User: The target is phosphoglycolate phosphatase from Aquificota: MKAIIFDVDGVIVDVRESYHYAIKETAEFFLGQDVPVSVVKEIKFKKAINNDWDVTYEVIKEFGGEVEYSELVEKFTEIYEKLKYREKQLLSVEFFKELKSSGVPLGIVTGRPKGDLEFVLNRFNLRDFFDVTVDEDDVVDKNLRKPHPFPLHMCMESLGADMGIYVGDNNADREMVYFYRKIYGKPMKFVHFKRVVDIEVPADFETQSEEELKSFLLGEASRNLEGERVYLP

The starting binder is a nanobody, numbered sequentially along its chain: QVQLVESGGGLVQAGGSLRLSCGASGTISRIDIMGWYRQASGKQRELVASISSSGSTLYADSVKGRFTISRDNAKNTVYLQMNSLKPEDTAVYYCKAEELRNGGEIDYWGQGTQVTVSS

The two are predicted to dock like this:
Amino acid sequence: MKAIIFDVDGVIVDVRESYHYAIKETAEFFLGQDVPVSVVKEIKFKKAINNDWDVTYEVIKEFGGEVEYSELVEKFTEIYEKLKYREKQLLSVEFFKELKSSGVPLGIVTGRPKGDLEFVLNRFNLRDFFDVTVDEDDVVDKNLRKPHPFPLHMCMESLGADMGIYVGDNNADREMVYFYRKIYGKPMKFVHFKRVVDIEVPADFETQSEEELKSFLLGEASRNLEGERVYLP
Amino acid sequence: QVQLVESGGGLVQAGGSLRLSCGASGTISRIDIMGWYRQASGKQRELVASISSSGSTLYADSVKGRFTISRDNAKNTVYLQMNSLKPEDTAVYYCKAEELRNGGEIDYWGQGTQVTVSS
């Protein structure tokens, strides 16, 4: 059975005015100097760091600063609680309605903590479209968190799926798909939704358009249900 | 093209340590993943550890807590620190480098280095 699994940040939700600024402002607080958001993006996406607290820590370290990790997390959380209302929906309710009507199971694998995931799912009225969600808190062993493929494995097993498509926006997502195929040996396509992060990421399909993304995903769902040609890894 | 050269293999007593090195040379554009595989006599080649250019690591369950993979991106070199070695770690260890491409990967393999753990 094929499943379609989504990242949240940069795919479902535009976080350029929330998490990216939370990283910037938190780093500036501890450094006492300006940190351009362009530097934040460079460190996050070129180094494929998925956890934004870790991105913040790396930014501080690269500027020659020091911080206790627990203090960083506390300050980041305080700032993000104010910025989270700036988040905008990138994929519409109508997009998910049409995918759901195809009968293919939908999942989420995200680096968001549970509370932050629940916030956007409730705010954008998206909860009911996803058969399984795996957030950061669902992965107790921190060493198994994204880009480790274990969260993707949890999602696929919970969906009862043996092949899938992961929709992401960065190198950490592509690495997770690579490791998933290597470790768990199941077919997984990587789809690069290049809507808000404009970087080069190797992918099986890439688009900037919600409509093109929808057409591709529906085409994949239809093919497998009606007599697919099987690609073995 | 890319050539991989392993070093650091050898004979060691159980409980001992070895450090493997693998350097990439040749026309080097992008090496996204480097890693170590091993093949014991009569068995399939298996992943031991992998590391991405961002430093993300994966380990086989059989080596977690005993082996540490690391990478020097400037030198295109990957290392495997093997501690608390057991006789069942005896195998030929192969270095692998991978370039991620649209629709797949391009793989480069080293020649392998023998690791033998005596009891």

How does it sit?

Reply: Its CDR2 lies against target K47, H148, E175, F179 and I183. CDR1 touches target Y178 and P202, while CDR3 meets R174, Y178, R181, K182, P202 and A203. All structures and binding outcomes here are computed rather than measured.

User: Binder E98, in CDR3, hydrogen-bonds and packs with target Y178 and salt-bridges K182. Predicted gain, loss or no change from E98→Y?

Reply: A large loss. No reliable pose emerges, perhaps because the ring is too bulky beside target Y178.

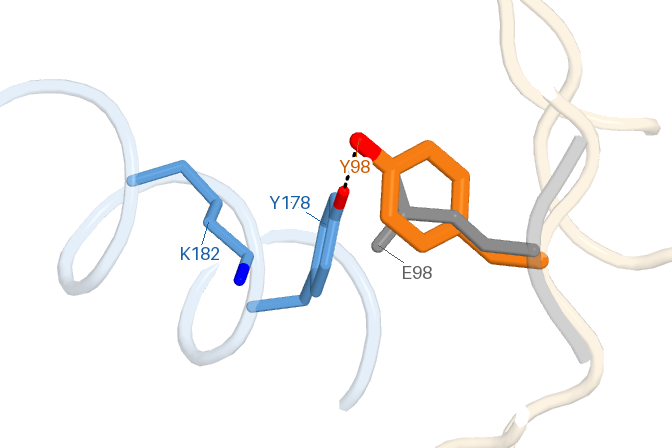
E98→Y near target Y178 and K182, with the old side chain gray, the new orange and target residues blue. In every panel, a dashed line is a polar contact in that particular model; only those that persist from model to model count as bonds in the text.

User: Binder R101, in CDR3, grazes target R174 and P202. Does R101→I retain, exceed or fall short of the running best's predicted binding?

Reply: It exceeds it and is carried forward. The contacts stay faint, though removing a positive charge near target R174 may help.

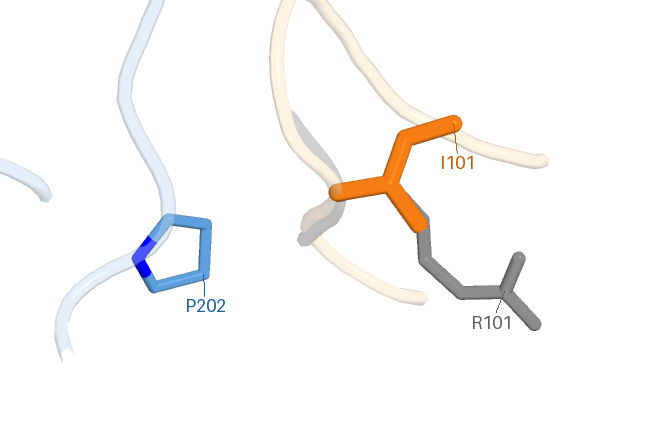
R101→I near target P202.

User: Binder S50, in CDR2, brushes target F179. S50→R: keep or toss, on predicted binding?

Reply: Toss; it worsens sharply. The model finds no dependable placement, suggesting that a long, charged side chain fits poorly here.

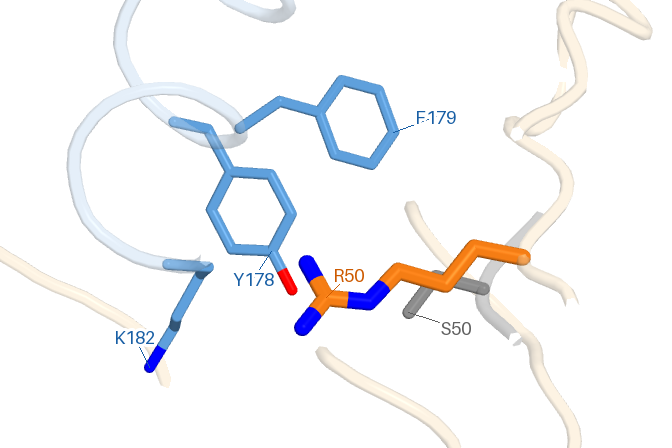
S50→R near target Y178, F179 and K182.

User: Binder R30 in CDR1 and S53 in CDR2 have no lasting target contact in the running best. Does R30→K/S53→K raise, lower or preserve predicted binding?

Reply: It raises it, and both edits stay. Neither lysine holds a contact, so the interface does not explain the gain.

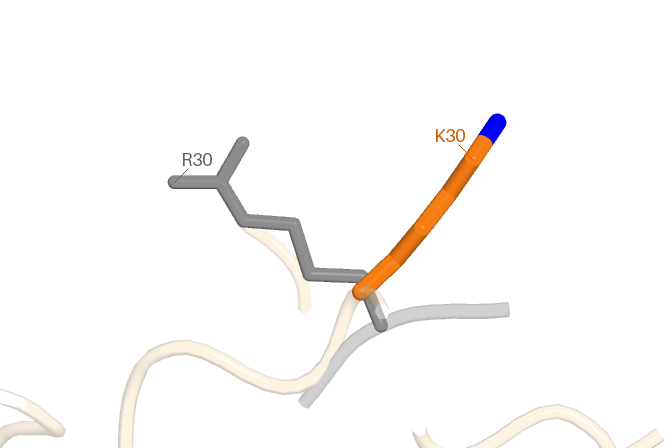
R30→K, with no target residue close enough to draw.

User: Binder E98 still engages target Y178 and K182. Predicted gain, loss or no change from E98→V?

Reply: Gain, so valine stays. It packs on target Y178, while binder K96 gains a hydrogen bond to that ring's hydroxyl and binder E105 takes over the K182 salt bridge. Binder S52 and S54 lose their bonds to target E175. Compact packing apparently suits position 98, with neighbors handling the polar work.

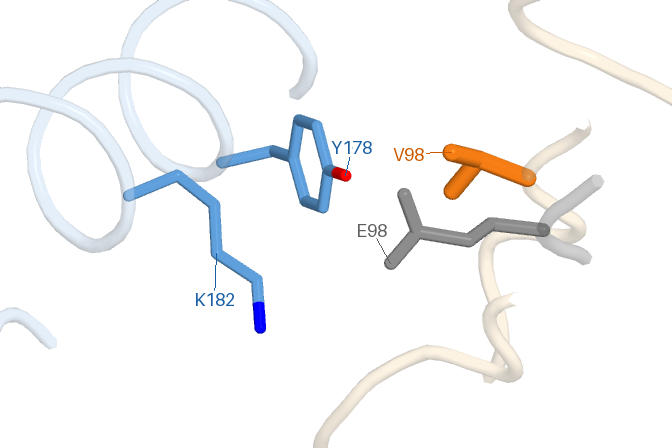
E98→V near target Y178 and K182.

User: In CDR2, binder S52 grazes target E175, and S54 packs on K47 and bonds to its backbone. Does S52→R/S54→Q retain, exceed or fall short of the running best's predicted binding?

Reply: It falls short. Binder R52 salt-bridges target E175, but Q54 keeps only the packing, and I101 loses a backbone bond to target R174. The longer side chains may shift the fit.

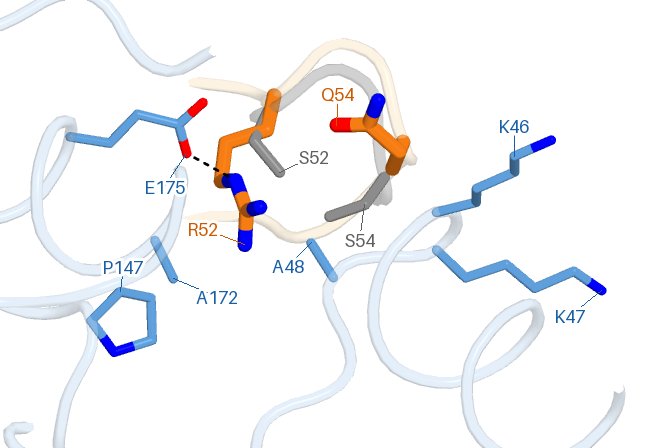
S52→R/S54→Q near target K47, A48 and E175.

User: Binder E105, in CDR3, packs on target Y178 and K182 and salt-bridges R181 and K182. E105→W: keep or toss, on predicted binding?

Reply: Toss; it drops steeply, with no convincing pose. Tryptophan adds bulk and removes the charge that probably anchors this positive patch.

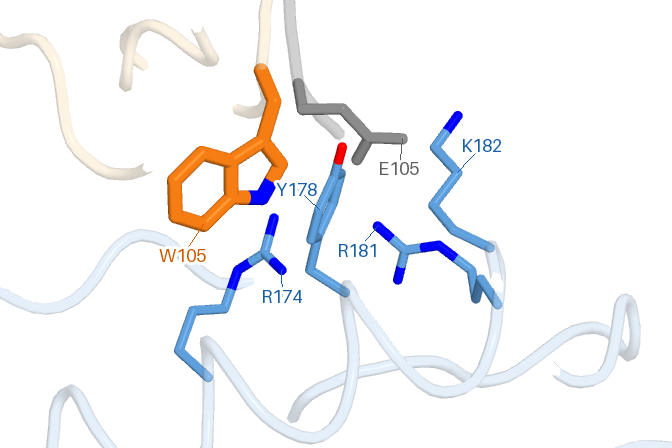
E105→W laid onto the earlier pose, near target Y178, R181 and K182.

User: Binder V98 packs on target Y178, and G104's backbone bonds to target R174. Does V98→L/G104→W raise, lower or preserve predicted binding?

Reply: It lowers it greatly. Binder L98 still packs, but W104 makes no stable contact. Binder L100 leaves target R174 and Y178, and I101 loses its R174 bond. CDR3 seems displaced, though neither edit can be blamed alone.

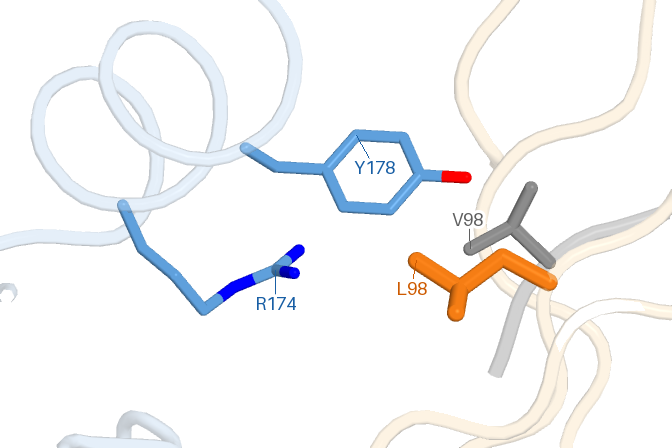
V98→L near target R174 and Y178.

User: Binder V98 rests on target Y178, and I101's backbone bonds to target R174. Predicted gain, loss or no change from V98→D/I101→T?

Reply: Loss. Binder T101 keeps the backbone bond and D98 hydrogen-bonds target Y178, but binder K96 loses its Y178 bond and D107 its salt bridge to target K182. Aspartate may upset this polar network.

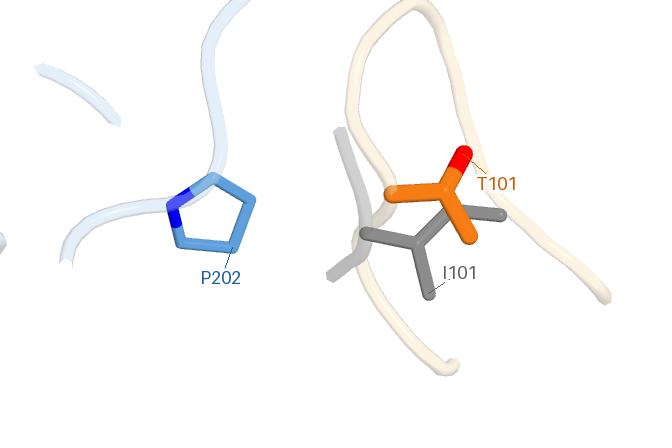
I101→T near target P202.

User: In CDR2, binder S56 packs on target P147, while T57 has no persistent contact. Does S56→A/T57→I retain, exceed or fall short of the running best's predicted binding?

Reply: It exceeds it, and both carry forward. Binder A56 packs on target P147 and F179, I57 grazes H148, and S52 regains its bond to target E175. Nonpolar side chains plausibly suit this ring-rich patch, though the credit cannot be divided.

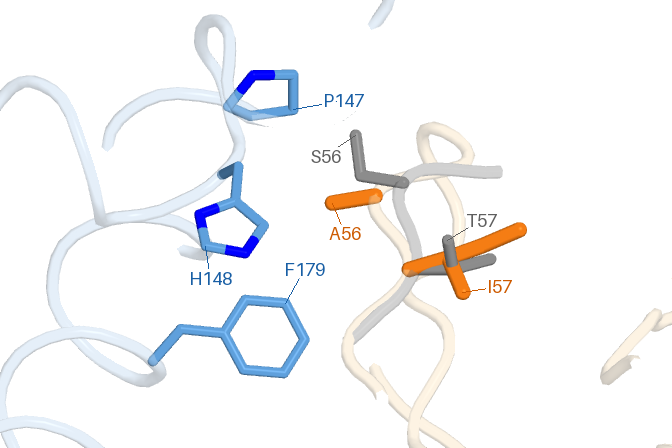
S56→A/T57→I near target P147, H148 and F179, with the old binder laid onto the new pose.

User: Binder L100, in CDR3, packs on target R174, E175 and Y178. L100→K: keep or toss, on predicted binding?

Reply: Toss; it falls heavily, and the pose becomes uncertain. Lysine probably loses leucine's snug nonpolar fit and puts positive charge beside target R174.

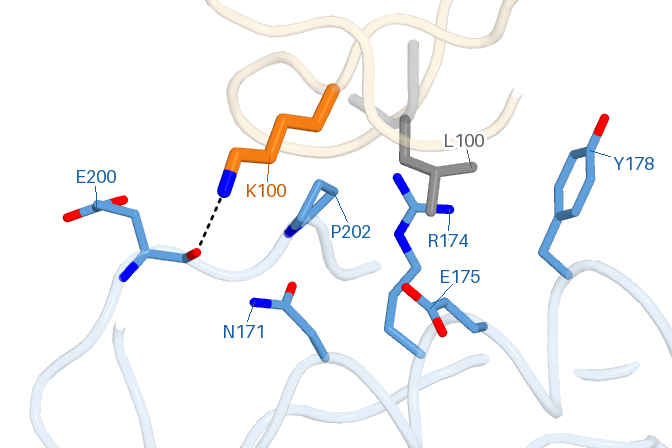
L100→K near target R174, E175 and Y178.

User: Binder L100 holds those same contacts, and K96 bonds to target Y178 while sitting near the like-charged K182. Does K96→N/L100→Y raise, lower or preserve predicted binding?

Reply: It lowers it substantially. Binder Y100 also reaches target P202, but N96 only skims Y178, and I101 loses its bond to target R174. Even new salt bridges from binder E105 and D107 do not compensate. Either the shorter reach or the larger ring could be responsible.

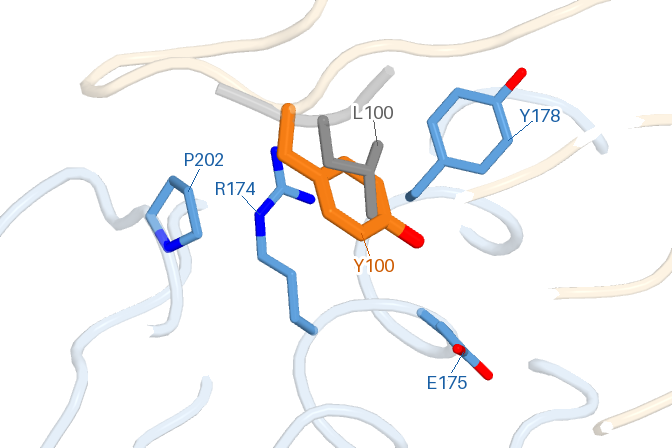
L100→Y near target R174, E175, Y178 and P202.

User: Binder I101 bonds to target R174 through its backbone. Predicted gain, loss or no change from I101→T alone?

Reply: Essentially no change, so isoleucine stays. That bond survives, although binder G103 loses one to target A203. This suggests V98→D drove the earlier paired loss, albeit in a different background.

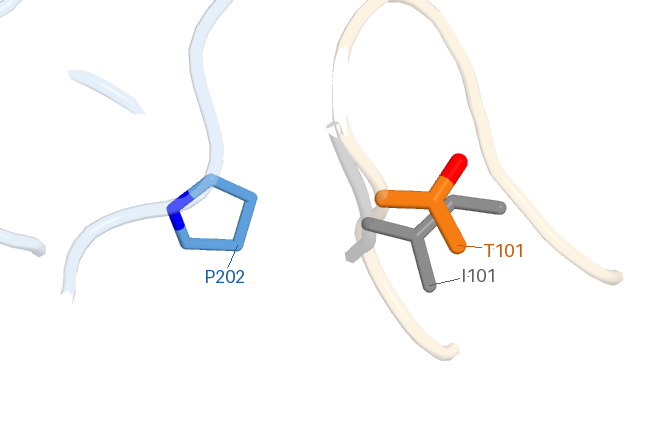
I101→T beside target P202.

User: Binder G104 also offers its backbone to target R174. Does G104→H retain, exceed or fall short of the running best's predicted binding?

Reply: It falls short. The bond persists, so contacts leave this unexplained. The loop may favor a backbone shape that glycine adopts most easily.

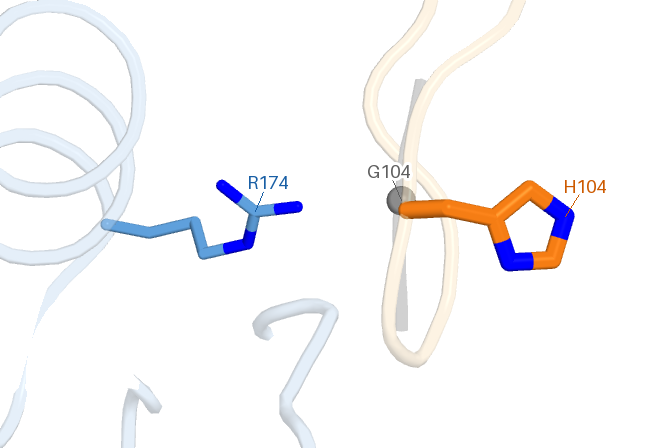
G104→H near target R174.

User: Binder S54 now packs on target A48 and hydrogen-bonds E175. S54→K: keep or toss, on predicted binding?

Reply: Toss; it worsens. Lysine packs on target K46, K47 and A48, but binder positions 52 and 54 both lose their E175 bonds. A short hydroxyl probably fits better than a long cation among target lysines.

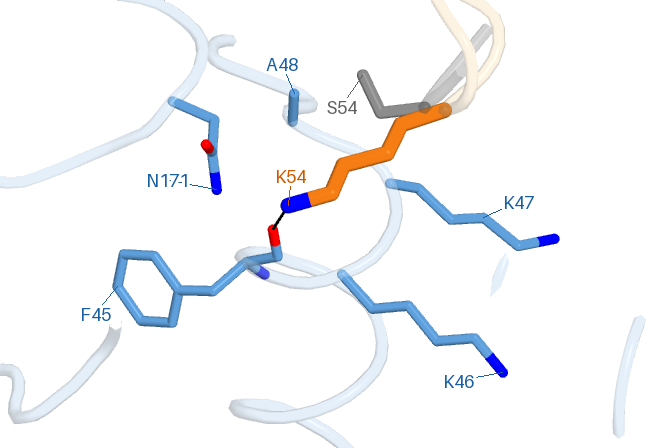
S54→K near target K46, K47 and A48, with the old binder laid onto the new pose.

User: Binder S50 brushes target F179, and I57 brushes H148. Does S50→R/I57→K raise, lower or preserve predicted binding?

Reply: It lowers it greatly. Binder R50 packs on target F179, and K57 still only grazes H148. Arginine is the likely cause, given its earlier loss alone.

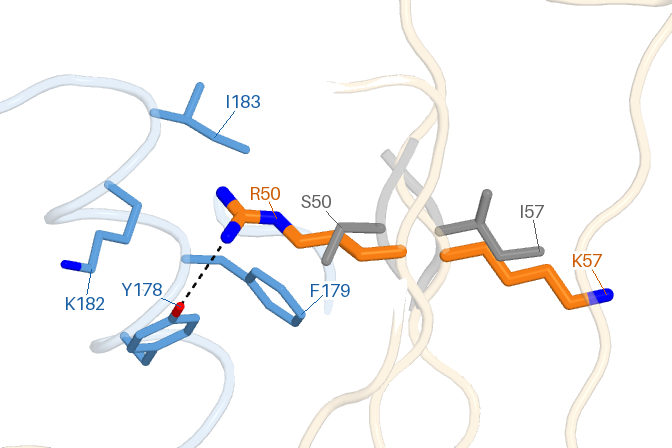
S50→R/I57→K near target Y178, F179, K182 and I183.

User: Which design is best overall?

Reply: The one carrying R30→K/S53→K/S56→A/T57→I/E98→V/R101→I, which has a confidently modelled interface and is predicted to bind far better than the start: QVQLVESGGGLVQAGGSLRLSCGASGTISKIDIMGWYRQASGKQRELVASISKSGAILYADSVKGRFTISRDNAKNTVYLQMNSLKPEDTAVYYCKAVELINGGEIDYWGQGTQVTVSS

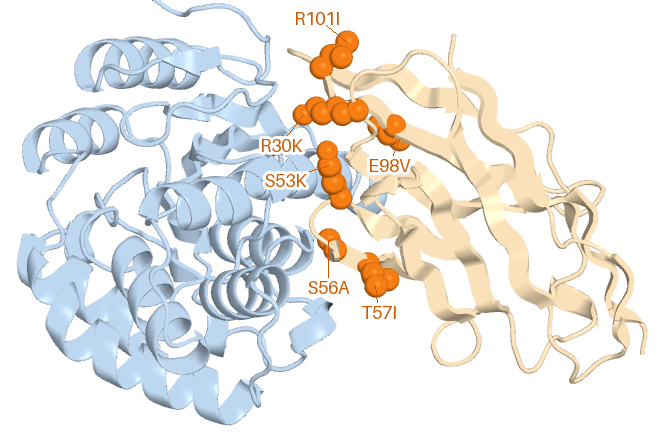
The final complex, with the target pale blue, the binder pale orange and changed side chains as orange spheres.

User: What does this target want from a binder?

Reply: The predictions favor compact nonpolar packing on its helical face: binder I33, V98 and L100 around target Y178, and A56 and L58 around F179. They favor polar anchors alongside, with binder S52 and S54 bonding to target E175, K96 to Y178, and acidic E105 pairing with R181.

Binder residues 101 to 104 hold target R174 and A203, largely through backbone bonds. Isoleucine or threonine serves at 101, while glycine is preferred at 104.

The predictions disfavor arginine at binder position 50, tyrosine at 98, lysine at 54 or 100, and tryptophan at 105. Extra contacts from larger side chains repeatedly fail to improve modelled binding, so preserving the close fit appears to matter more.